# Mutations in an antibody Fv modelled against Si:rp71-1c10.11

The starting design was a 232-residue antibody Fv that sat across the C-terminal strand and loop of its target, Si:rp71-1c10.11 from Astyanax mexicanus, with the light chain also reaching the target's N-terminus. All structures and binding effects were computed, and none was tested experimentally.

Target sequence, possibly a single domain of the protein: AQALKCKHCSDIQKMPPYCEKTEERECSIGSNKCITIDFAKPAGQVRRCATHRECEDKVPSQVQIHCCDEDLCN

Starting design: VH: EVQLVESGGGLVQPGGSLRLSCAASGYTFSNYSINWVRQAPGKGLEWVGRIYPYNGNTQYSGKFKGRFTISADTSKNTAYLQMNSLRAEDTAVYYCARANSFISTGADVWGQGTLVTVSS VL: DIQMTQSPSSLSASVGDRVTITCRSSQSLLDSSGNNRLEWYQQKPGKAPKLLIYKASNLESGVPSRFSGSGSGTDFTLTISSLQPEDFATYYCFQRIGASFTFGQGTKVEIK

The predicted pose of the binder on its target:
């Protein structure tokens, strides 16, 4: 079976978190989605592998998520 | 009704450029990828590339090596295929098709296609 | 890129015949969730392709039940159980795994 590949933020941790550069990573077993998490006030972004359940969970109003299941779709 | 409509095809000389449009309606544009697929006369289907409108990410067939660029304008529900340095072998009908970006269930809606002819 | 090879390239058959088209990929199309990322499309002359089957065996809504898909890994089959006059078309397999997608070369089905 072929593991899903997603973009992962490679930036040094900042406040707020940003995703200025990405690298490709294979997802672990059970992580079948790529996710983009967008934060507001202050603005920030995270990209990584995620589970199906994470993509369906409710998020706070200051956060938006977008999930997809194709290689490097985030 | 979910609909995709391509436009912008026509006759262009070798070395020229052309931008195709794919106007989407009847669904939430950012929830689906847009794929460009072409078909030369009498030949099979060839995947060109795709875009995920939510984040602007693109992927391309390696055959096009930077000559083609896919973009999207979410405020207009439209994806674009910019084609540069056109060659005779780029003559084809160009289709856009959407696919569910949350689940890979295939390209369920296609446009009618737009013809690009590259000829001197 | 993953190579997709269809067999046969063309065939002629009578109404009512059972038709089988095969598609072989150069790499496994099985994802880590157990889904084969293989689709079948039908294209009639002058028309856009139409999705028939996704994830190797799932029939798209509105597609007649005479169409079915099977196979796993690298070997896949599209079957039309009783060929109808409206099934005159070219059929394509398509892989949607990895970052770059590819079509098979197509199988033209002609009705005698």
């Amino acid at each position: 079976a072929q593991a899903l590949k997603c973009k992962h933020c490679s930036d040094i941790q900042k406040m707020p978190p940003y995703c200025e550069k990405t690298e490709e990573r294979e997802c672990s077993i059970g992580s079948n989605k790529c996710i983009t998490i967008d934060f507001a006030k202050p603005a920030g972004q995270v990209r990584r592998c995620a589970t199906h359940r994470e993509c369906e969970d409710k998020v706070p109003s200051q956060v938006q998520i977008h999930c997809c299941d194709e290689d490097l779709c985030n | 009704e979910v609909q995709l409509v391509e436009s912008g095809g026509g006759l262009v000389q070798p070395g020229g450029s052309l931008r195709l449009s794919c106007a989407a309606s009847g669904y939430t544009f950012s929830n689906y990828s847009i794929n460009w697929v072409r078909q030369a006369p009498g030949k099979g289907l060839e995947w060109v590339g795709r875009i995920y409108p939510y984040n602007g990410n693109t992927q391309y067939s390696g055959k096009f090596k930077g000559r083609f660029t896919i973009s999207a304008d979410t405020s207009k529900n439209t994806a674009y295929l910019q084609m540069n340095s056109l060659r005779a072998e780029d003559t084809a009908v160009y289709y856009c098709a959407r696919a569910n970006s949350f689940i890979s269930t295939g390209a369920d809606v296609w446009g009618q296609g737009t013809l690009v002819t590259v000829s001197s | 890129d993953i190579q997709m090879t269809q067999s046969p390239s063309s065939l002629s058959a009578s109404v009512g015949d059972r038709v089988t088209i095969t598609c072989r990929s150069s790499q496994s199309l099985l994802d880590s969730s157990g889904n084969n990322r293989l689709e079948w499309y039908q294209q009639k002359p002058g028309k856009a392709p139409k999705l028939l089957i996704y994830k190797a065996s799932n029939l798209e809504s509105g597609v007649p039940s005479r169409f079915s898909g099977s196979g796993s890994g690298t070997d896949f089959t599209l079957t039309i159980s009783s060929l109808q006059p409206e099934d005159f078309a070219t059929y394509y397999c398509f892989q949607r795994i990895g970052a770059s997608f590819t079509f098979g070369q197509g199988t033209k089905v002609e009705i005698k």

Binder residues carry the prefix H: (heavy) or L: (light), and residues without a prefix belong to the target. Numbering is sequential along each chain and follows no antibody scheme.

Several binder loops converged on the target's acidic stretch from Asp69 to Asp71. L:Arg37 formed a salt bridge with Asp69, while H:Arg50 and L:Arg96 paired with Glu70. CDR-H2 covered the C-terminus and neighbouring strands, and CDR-H3 placed H:Phe102 against Lys33, His52, Cys55 and Cys67. In CDR-L1, L:Leu30 and L:Ser32 made backbone hydrogen bonds with Gln2.

Each mutation was made on the best design so far, called the reference, and compared with it. The starting design was the first reference.

## 1. Arginine in place of H:Tyr54

Scoring of arginine in place of H:Tyr54 put its predicted binding below the reference. In CDR-H2, the tyrosine had rested against Thr36 and His66 and hydrogen-bonded to Asp38. Arginine stayed against His66 and hydrogen-bonded to it, but let go of Thr36 and Asp38. Packing was also lost between H:Asn55 and Asn74 and between L:Arg37 and Asp69. The flexible side chain probably covered these strands less well than the ring.

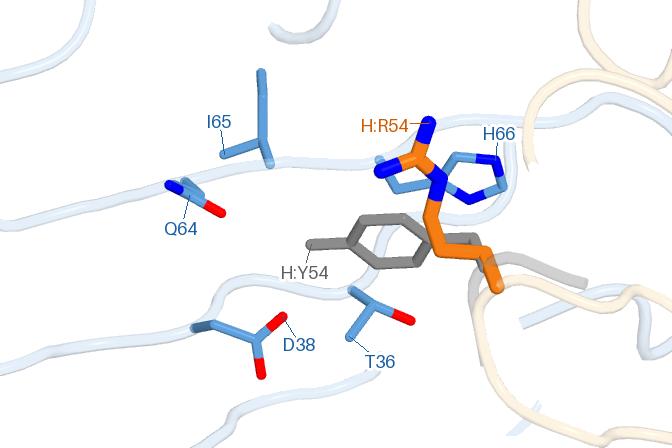
Arginine (orange) in place of H:Tyr54 (gray), with target residues including Thr36, Asp38 and His66 in blue. Dashes in these pictures mark polar contacts in a single prediction; some don't hold up in repeat predictions, and the text doesn't count them.

## 2. Leucine in place of L:Arg37

The predicted effect of leucine in place of L:Arg37 was a large reduction in binding. This CDR-L1 arginine had lain against Asp69, pairing with its carboxylate and hydrogen-bonding to its backbone. The variant could not be placed reliably on the target, so its contacts were unknown. Leucine has neither a charge nor a side-chain hydrogen-bond donor, which likely left Asp69 without an important partner.

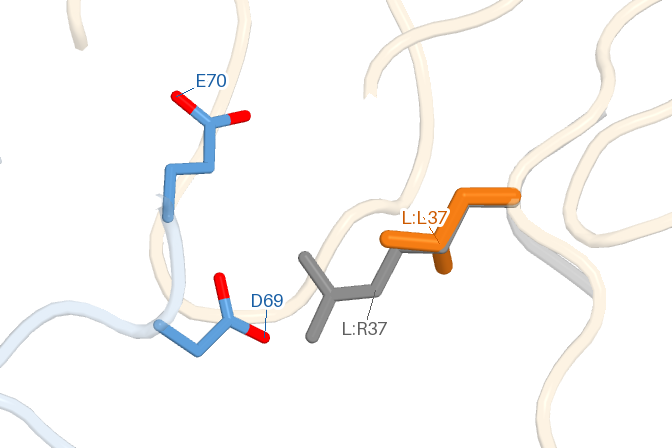
Leucine in place of L:Arg37, overlaid on the reference pose beside Asp69 and Glu70.

## 3. Tyrosine in place of L:Arg37

With tyrosine in place of L:Arg37, predicted binding went down sharply. No dependable model of the complex emerged. Tyrosine can donate a hydrogen bond, unlike leucine, but a neutral phenol was apparently no substitute for the salt bridge to Asp69.

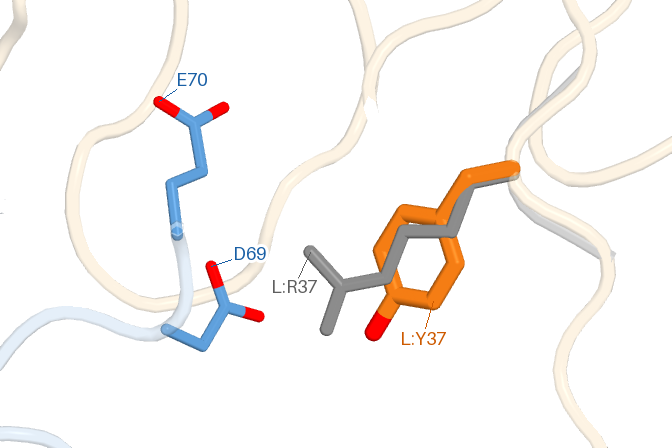
Tyrosine in place of L:Arg37, overlaid on the reference pose beside Asp69 and Glu70.

## 4. Asparagine in place of L:Arg96

Asparagine in place of L:Arg96 greatly weakened modelled binding. The arginine, in CDR-L3, had formed a salt bridge with Glu70, and without it the position of the Fv became uncertain. Asparagine is shorter and uncharged, so the result suggested that Glu70 needed this positive partner even with H:Arg50 still present.

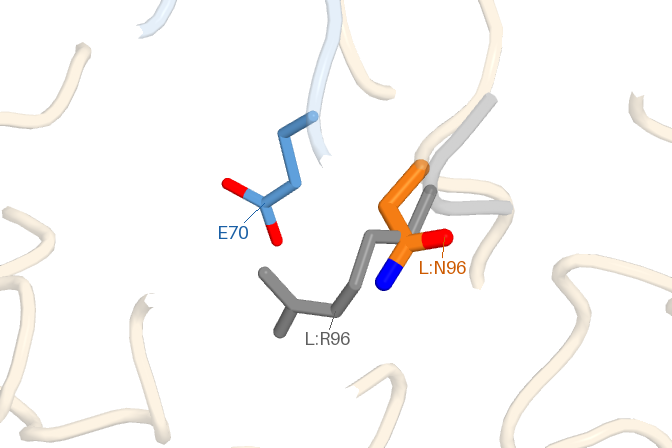
Asparagine in place of L:Arg96, superimposed on the reference pose near Glu70.

## 5. Glutamate in place of H:Tyr52

Glutamate in place of H:Tyr52 scored far below the reference for predicted binding. The CDR-H2 tyrosine had lain against Glu70 and Cys73 and hydrogen-bonded to Glu70. The variant had no trustworthy binding geometry. Removing the ring and setting a negative charge beside Glu70 could both have contributed.

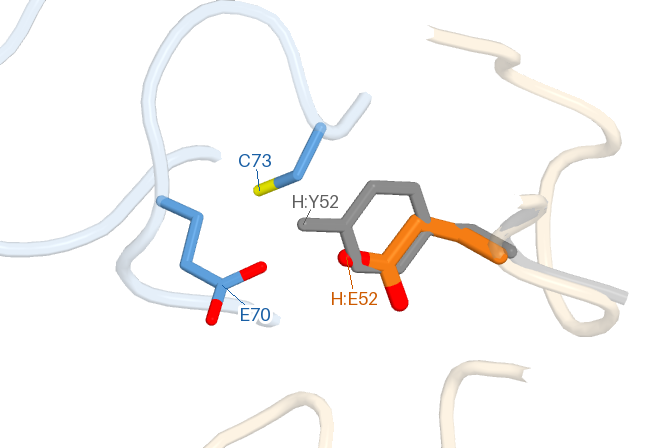
Glutamate in place of H:Tyr52, superimposed on the reference pose near Glu70 and Cys73.

## 6. Glutamate in place of H:Tyr54

Judged against the reference, the computed effect of glutamate in place of H:Tyr54 was a large loss of binding. The modelled complex was too uncertain for new contacts to be assigned. Like arginine, glutamate lacked the ring that had covered Thr36 and His66. It may also have been repelled by Asp38, the tyrosine's hydrogen-bond partner, which would explain the heavier penalty.

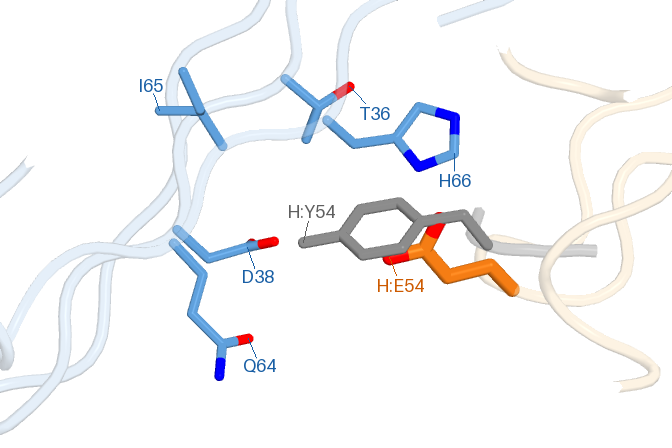
Glutamate in place of H:Tyr54, with Thr36, Asp38, Gln64 and His66.

## 7. Methionine in place of L:Arg37

Expected binding fell steeply with methionine in place of L:Arg37, and the Fv could not be positioned with confidence. Methionine keeps much of arginine's length and flexibility but cannot form a salt bridge with Asp69. Branched, aromatic and flexible neutral residues had now all fared badly here, pointing to the charged guanidinium group as the feature that mattered.

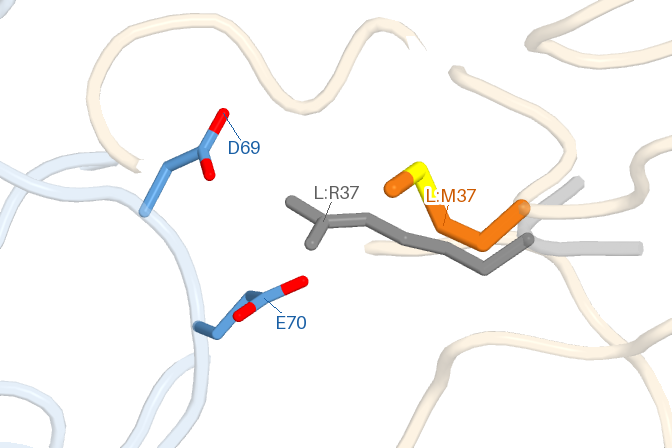
Methionine in place of L:Arg37, with Asp69 and Glu70.

## 8. Lysine in place of H:Asn57

Lysine in place of H:Asn57 severely weakened predicted binding. This CDR-H2 asparagine had touched Cys73 and hydrogen-bonded to Lys7 and the backbones of Leu72 and Asn74. The variant gave no reliable arrangement on the target. With Lys7 and Arg47 nearby, this patch was probably a poor home for a long, positive side chain.

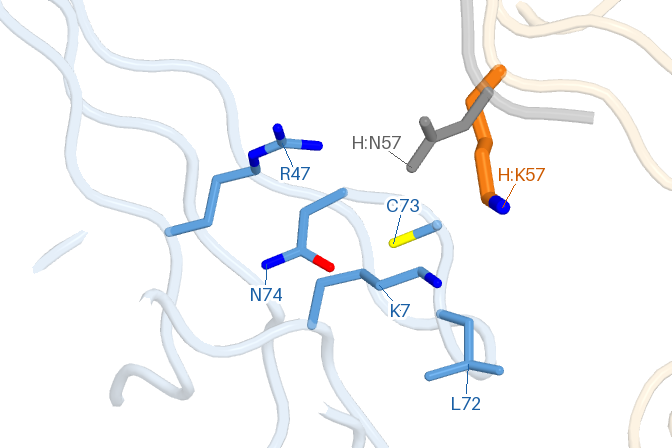
Lysine in place of H:Asn57, with Lys7, Arg47 and Leu72 to Asn74.

## 9. Tryptophan in place of H:Ser101

Scoring of tryptophan in place of H:Ser101 left its predicted binding far below the reference. The serine, in CDR-H3, had made a main-chain hydrogen bond with the backbone of Asp69. Tryptophan could in principle make the same bond, yet no convincing complex was obtained. Its bulk may have blocked the close approach of the backbones or reshaped the loop.

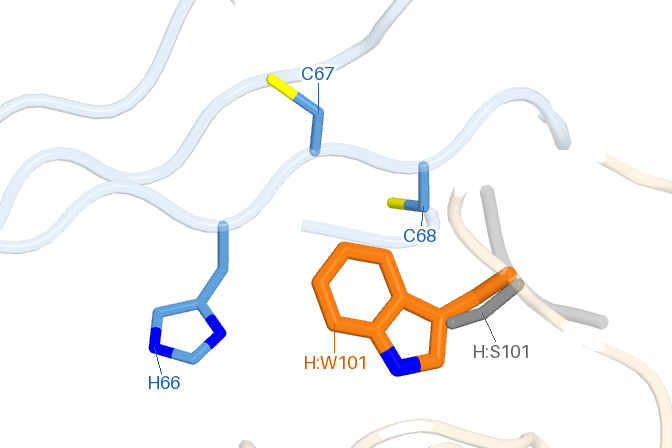
Tryptophan in place of H:Ser101, with His66, Cys67 and Cys68.

## 10. Tyrosine in place of H:Phe102

The predicted effect of tyrosine in place of H:Phe102 was an improvement in binding. Like phenylalanine, tyrosine hydrogen-bonded to Lys33 through its backbone and nestled against Lys33, Cys55 and Cys67. It gave up the contact with His52 and gained a hydrogen bond to Glu56. The added hydroxyl probably helped by reaching a polar partner while the ring kept most of its packing. This design became the reference, and H:Tyr102 was carried forward.

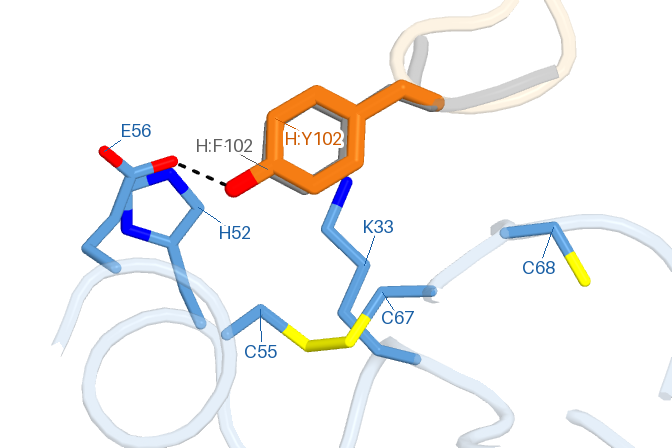
Tyrosine in place of H:Phe102, with Lys33, His52, Cys55, Glu56 and Cys67.

## 11. Glycine in place of H:Ser104

With glycine in place of H:Ser104, modelled binding went down from the new reference. There, this CDR-H3 serine had hydrogen-bonded to Asp69 through both backbone and side chain, whereas glycine only grazed it. Losing those bonds likely explained the decline, perhaps along with a more flexible loop.

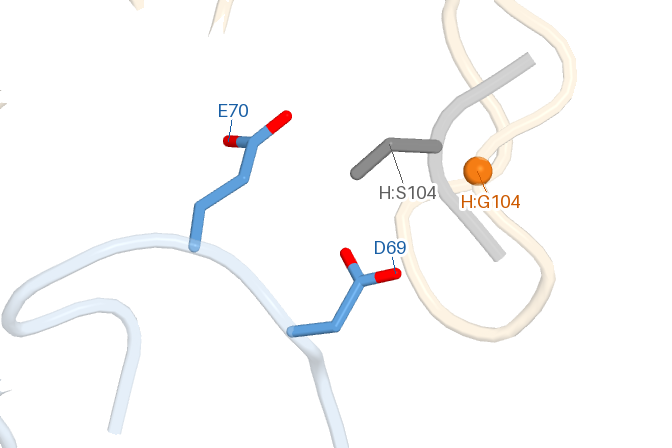
Glycine in place of H:Ser104, with Asp69 and Glu70.

## 12. Phenylalanine in place of H:Tyr52

Phenylalanine in place of H:Tyr52 weakened predicted binding. The ring still lay against Glu70 and Cys73, but the hydrogen bond to Glu70 vanished with the hydroxyl. A new bond from H:Gln59 to the Asp71 backbone apparently did not compensate. The loss was milder than with glutamate, consistent with both ring and hydroxyl being useful.

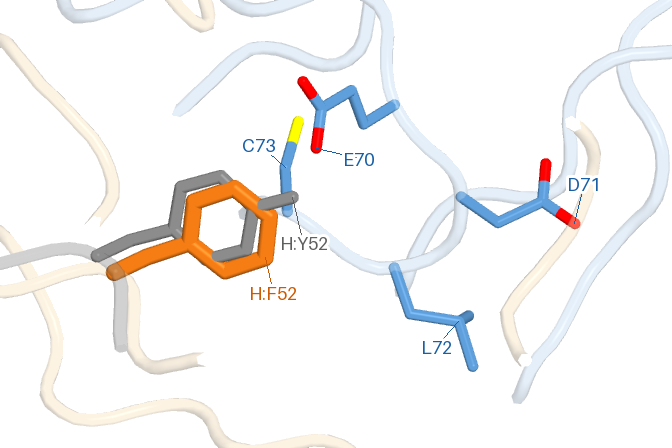
Phenylalanine in place of H:Tyr52, with Glu70 to Cys73.

## 13. Valine in place of L:Ile97

Valine in place of L:Ile97 scored below the reference in computed binding. The CDR-L3 isoleucine had leaned on Gln2, while valine kept no consistent contact with the target. One carbon smaller, it seemed to fall short of the N-terminal segment.

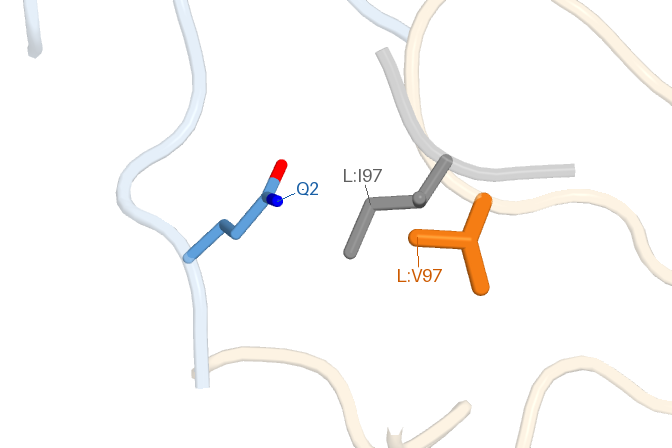
Valine in place of L:Ile97, with Gln2.

## 14. Tryptophan in place of H:Arg50

The expected effect of tryptophan in place of H:Arg50 was a large reduction in binding. From CDR-H2, the arginine had formed a salt bridge with Glu70 and a hydrogen bond with the Asp71 backbone. How the variant would sit remained unresolved. Lost charge and crowding by the indole ring were both plausible causes, and this mutation could not separate them.

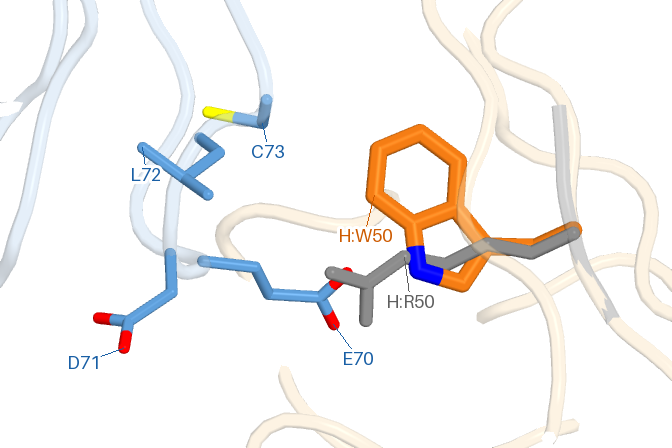
Tryptophan in place of H:Arg50, overlaid on the reference pose beside Glu70 to Cys73.

## 15. Leucine in place of L:Ser33

Predicted binding dropped with leucine in place of L:Ser33. The CDR-L1 serine had hydrogen-bonded to Asn32, and leucine merely rested against it. A nonpolar contact was probably a poor exchange beside this polar amide.

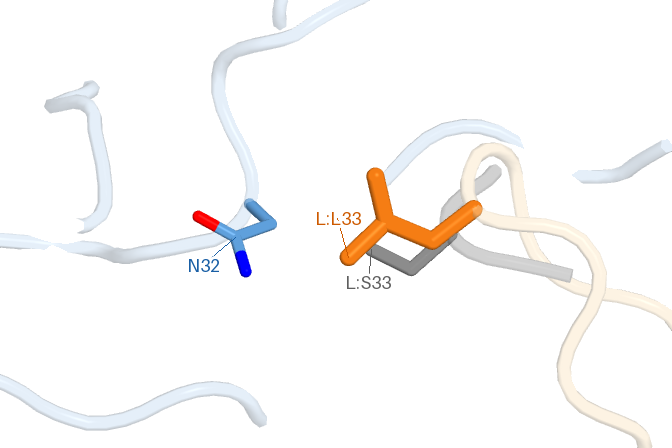
Leucine in place of L:Ser33, with Asn32.

## 16. Glutamate in place of H:Asn57

Glutamate in place of H:Asn57 left predicted binding essentially unchanged. In the reference, asparagine had hydrogen-bonded to Lys7 and the Asn74 backbone. Glutamate instead formed salt bridges with Lys7 and Arg47 and lay against Lys7, Cys73 and Asn74. Elsewhere, H:Tyr54 gained contact with Gln64, and the H:Ser30 backbone recovered a hydrogen bond to His66 seen in the starting design.

Negative charge suited this patch far better than lysine had, but the lost hydrogen bonds and the cost of stripping water from a carboxylate may have cancelled the gains. The mutation was not kept.

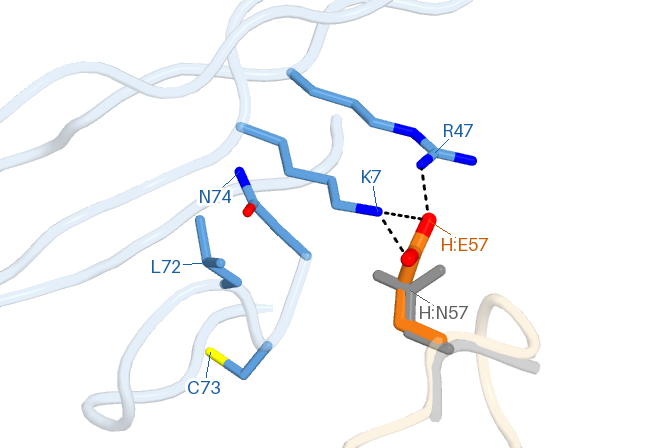
Glutamate in place of H:Asn57, with Lys7, Arg47, Cys73 and Asn74.

## 17. Serine in place of H:Asn57

Scoring of serine in place of H:Asn57 put its predicted binding far above the reference. Serine hydrogen-bonded to Lys7 and the Asn74 backbone just as asparagine had, so its own contacts did not explain the gain.

The differences lay elsewhere. H:Asn55 exchanged its hydrogen bond to the Cys73 backbone for one to Thr36 and settled against Arg47. H:Ser30 regained its backbone bond to His66, as it had with glutamate to no net benefit, and H:Ser104 lost a hydrogen bond to Asp69. The smaller side chain may have let CDR-H2 seat more comfortably while keeping its polar partners. This design became the reference.

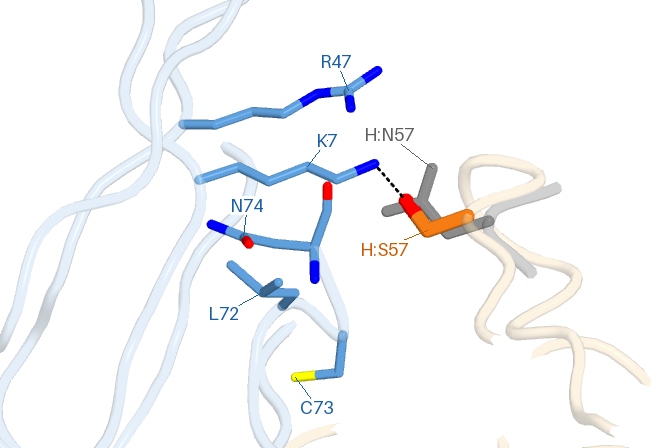
Serine in place of H:Asn57, with Lys7, Arg47 and Leu72 to Asn74.

## The final design

The best design combined tyrosine in place of H:Phe102 with serine in place of H:Asn57. Its predicted binding was far better than that of the starting design, and its interface was modelled with confidence.

Final design: VH: EVQLVESGGGLVQPGGSLRLSCAASGYTFSNYSINWVRQAPGKGLEWVGRIYPYNGSTQYSGKFKGRFTISADTSKNTAYLQMNSLRAEDTAVYYCARANSYISTGADVWGQGTLVTVSS VL: DIQMTQSPSSLSASVGDRVTITCRSSQSLLDSSGNNRLEWYQQKPGKAPKLLIYKASNLESGVPSRFSGSGSGTDFTLTISSLQPEDFATYYCFQRIGASFTFGQGTKVEIK

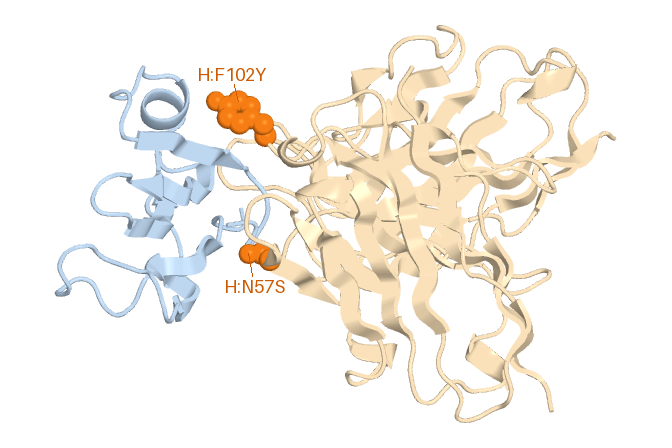
The final complex, with the target in pale blue, the binder in pale orange and the mutated side chains H:Ser57 and H:Tyr102 as orange spheres.

## What the target wanted from a binder

The predictions favored arginines around the acidic loop. In the final model, L:Arg37 paired with Asp69, L:Arg96 paired with Glu70, and H:Arg50 hydrogen-bonded to the Asp71 backbone, though it no longer bridged to Glu70. Every replacement tried at these positions removed the charge and carried a large predicted penalty.

Tyrosine was favored where a ring could pack while its hydroxyl reached a carboxylate: H:Tyr52 with Glu70, H:Tyr54 with Asp38 and H:Tyr102 with Glu56. Small polar side chains did best among those tried at H:Ser57, H:Ser101, H:Ser104 and L:Ser33, although the last no longer showed its Asn32 contact in the final model. L:Ile97 appeared to need its full length to reach Gln2.

The predictions argued against glutamate beside Glu70 or Asp38, lysine beside Lys7 and Arg47, great bulk at H:Ser101, and removal of hydrogen-bonding hydroxyls. Extra salt bridges were no guarantee of progress: beside the target's C-terminus, a small neutral serine was favored over a glutamate that formed them.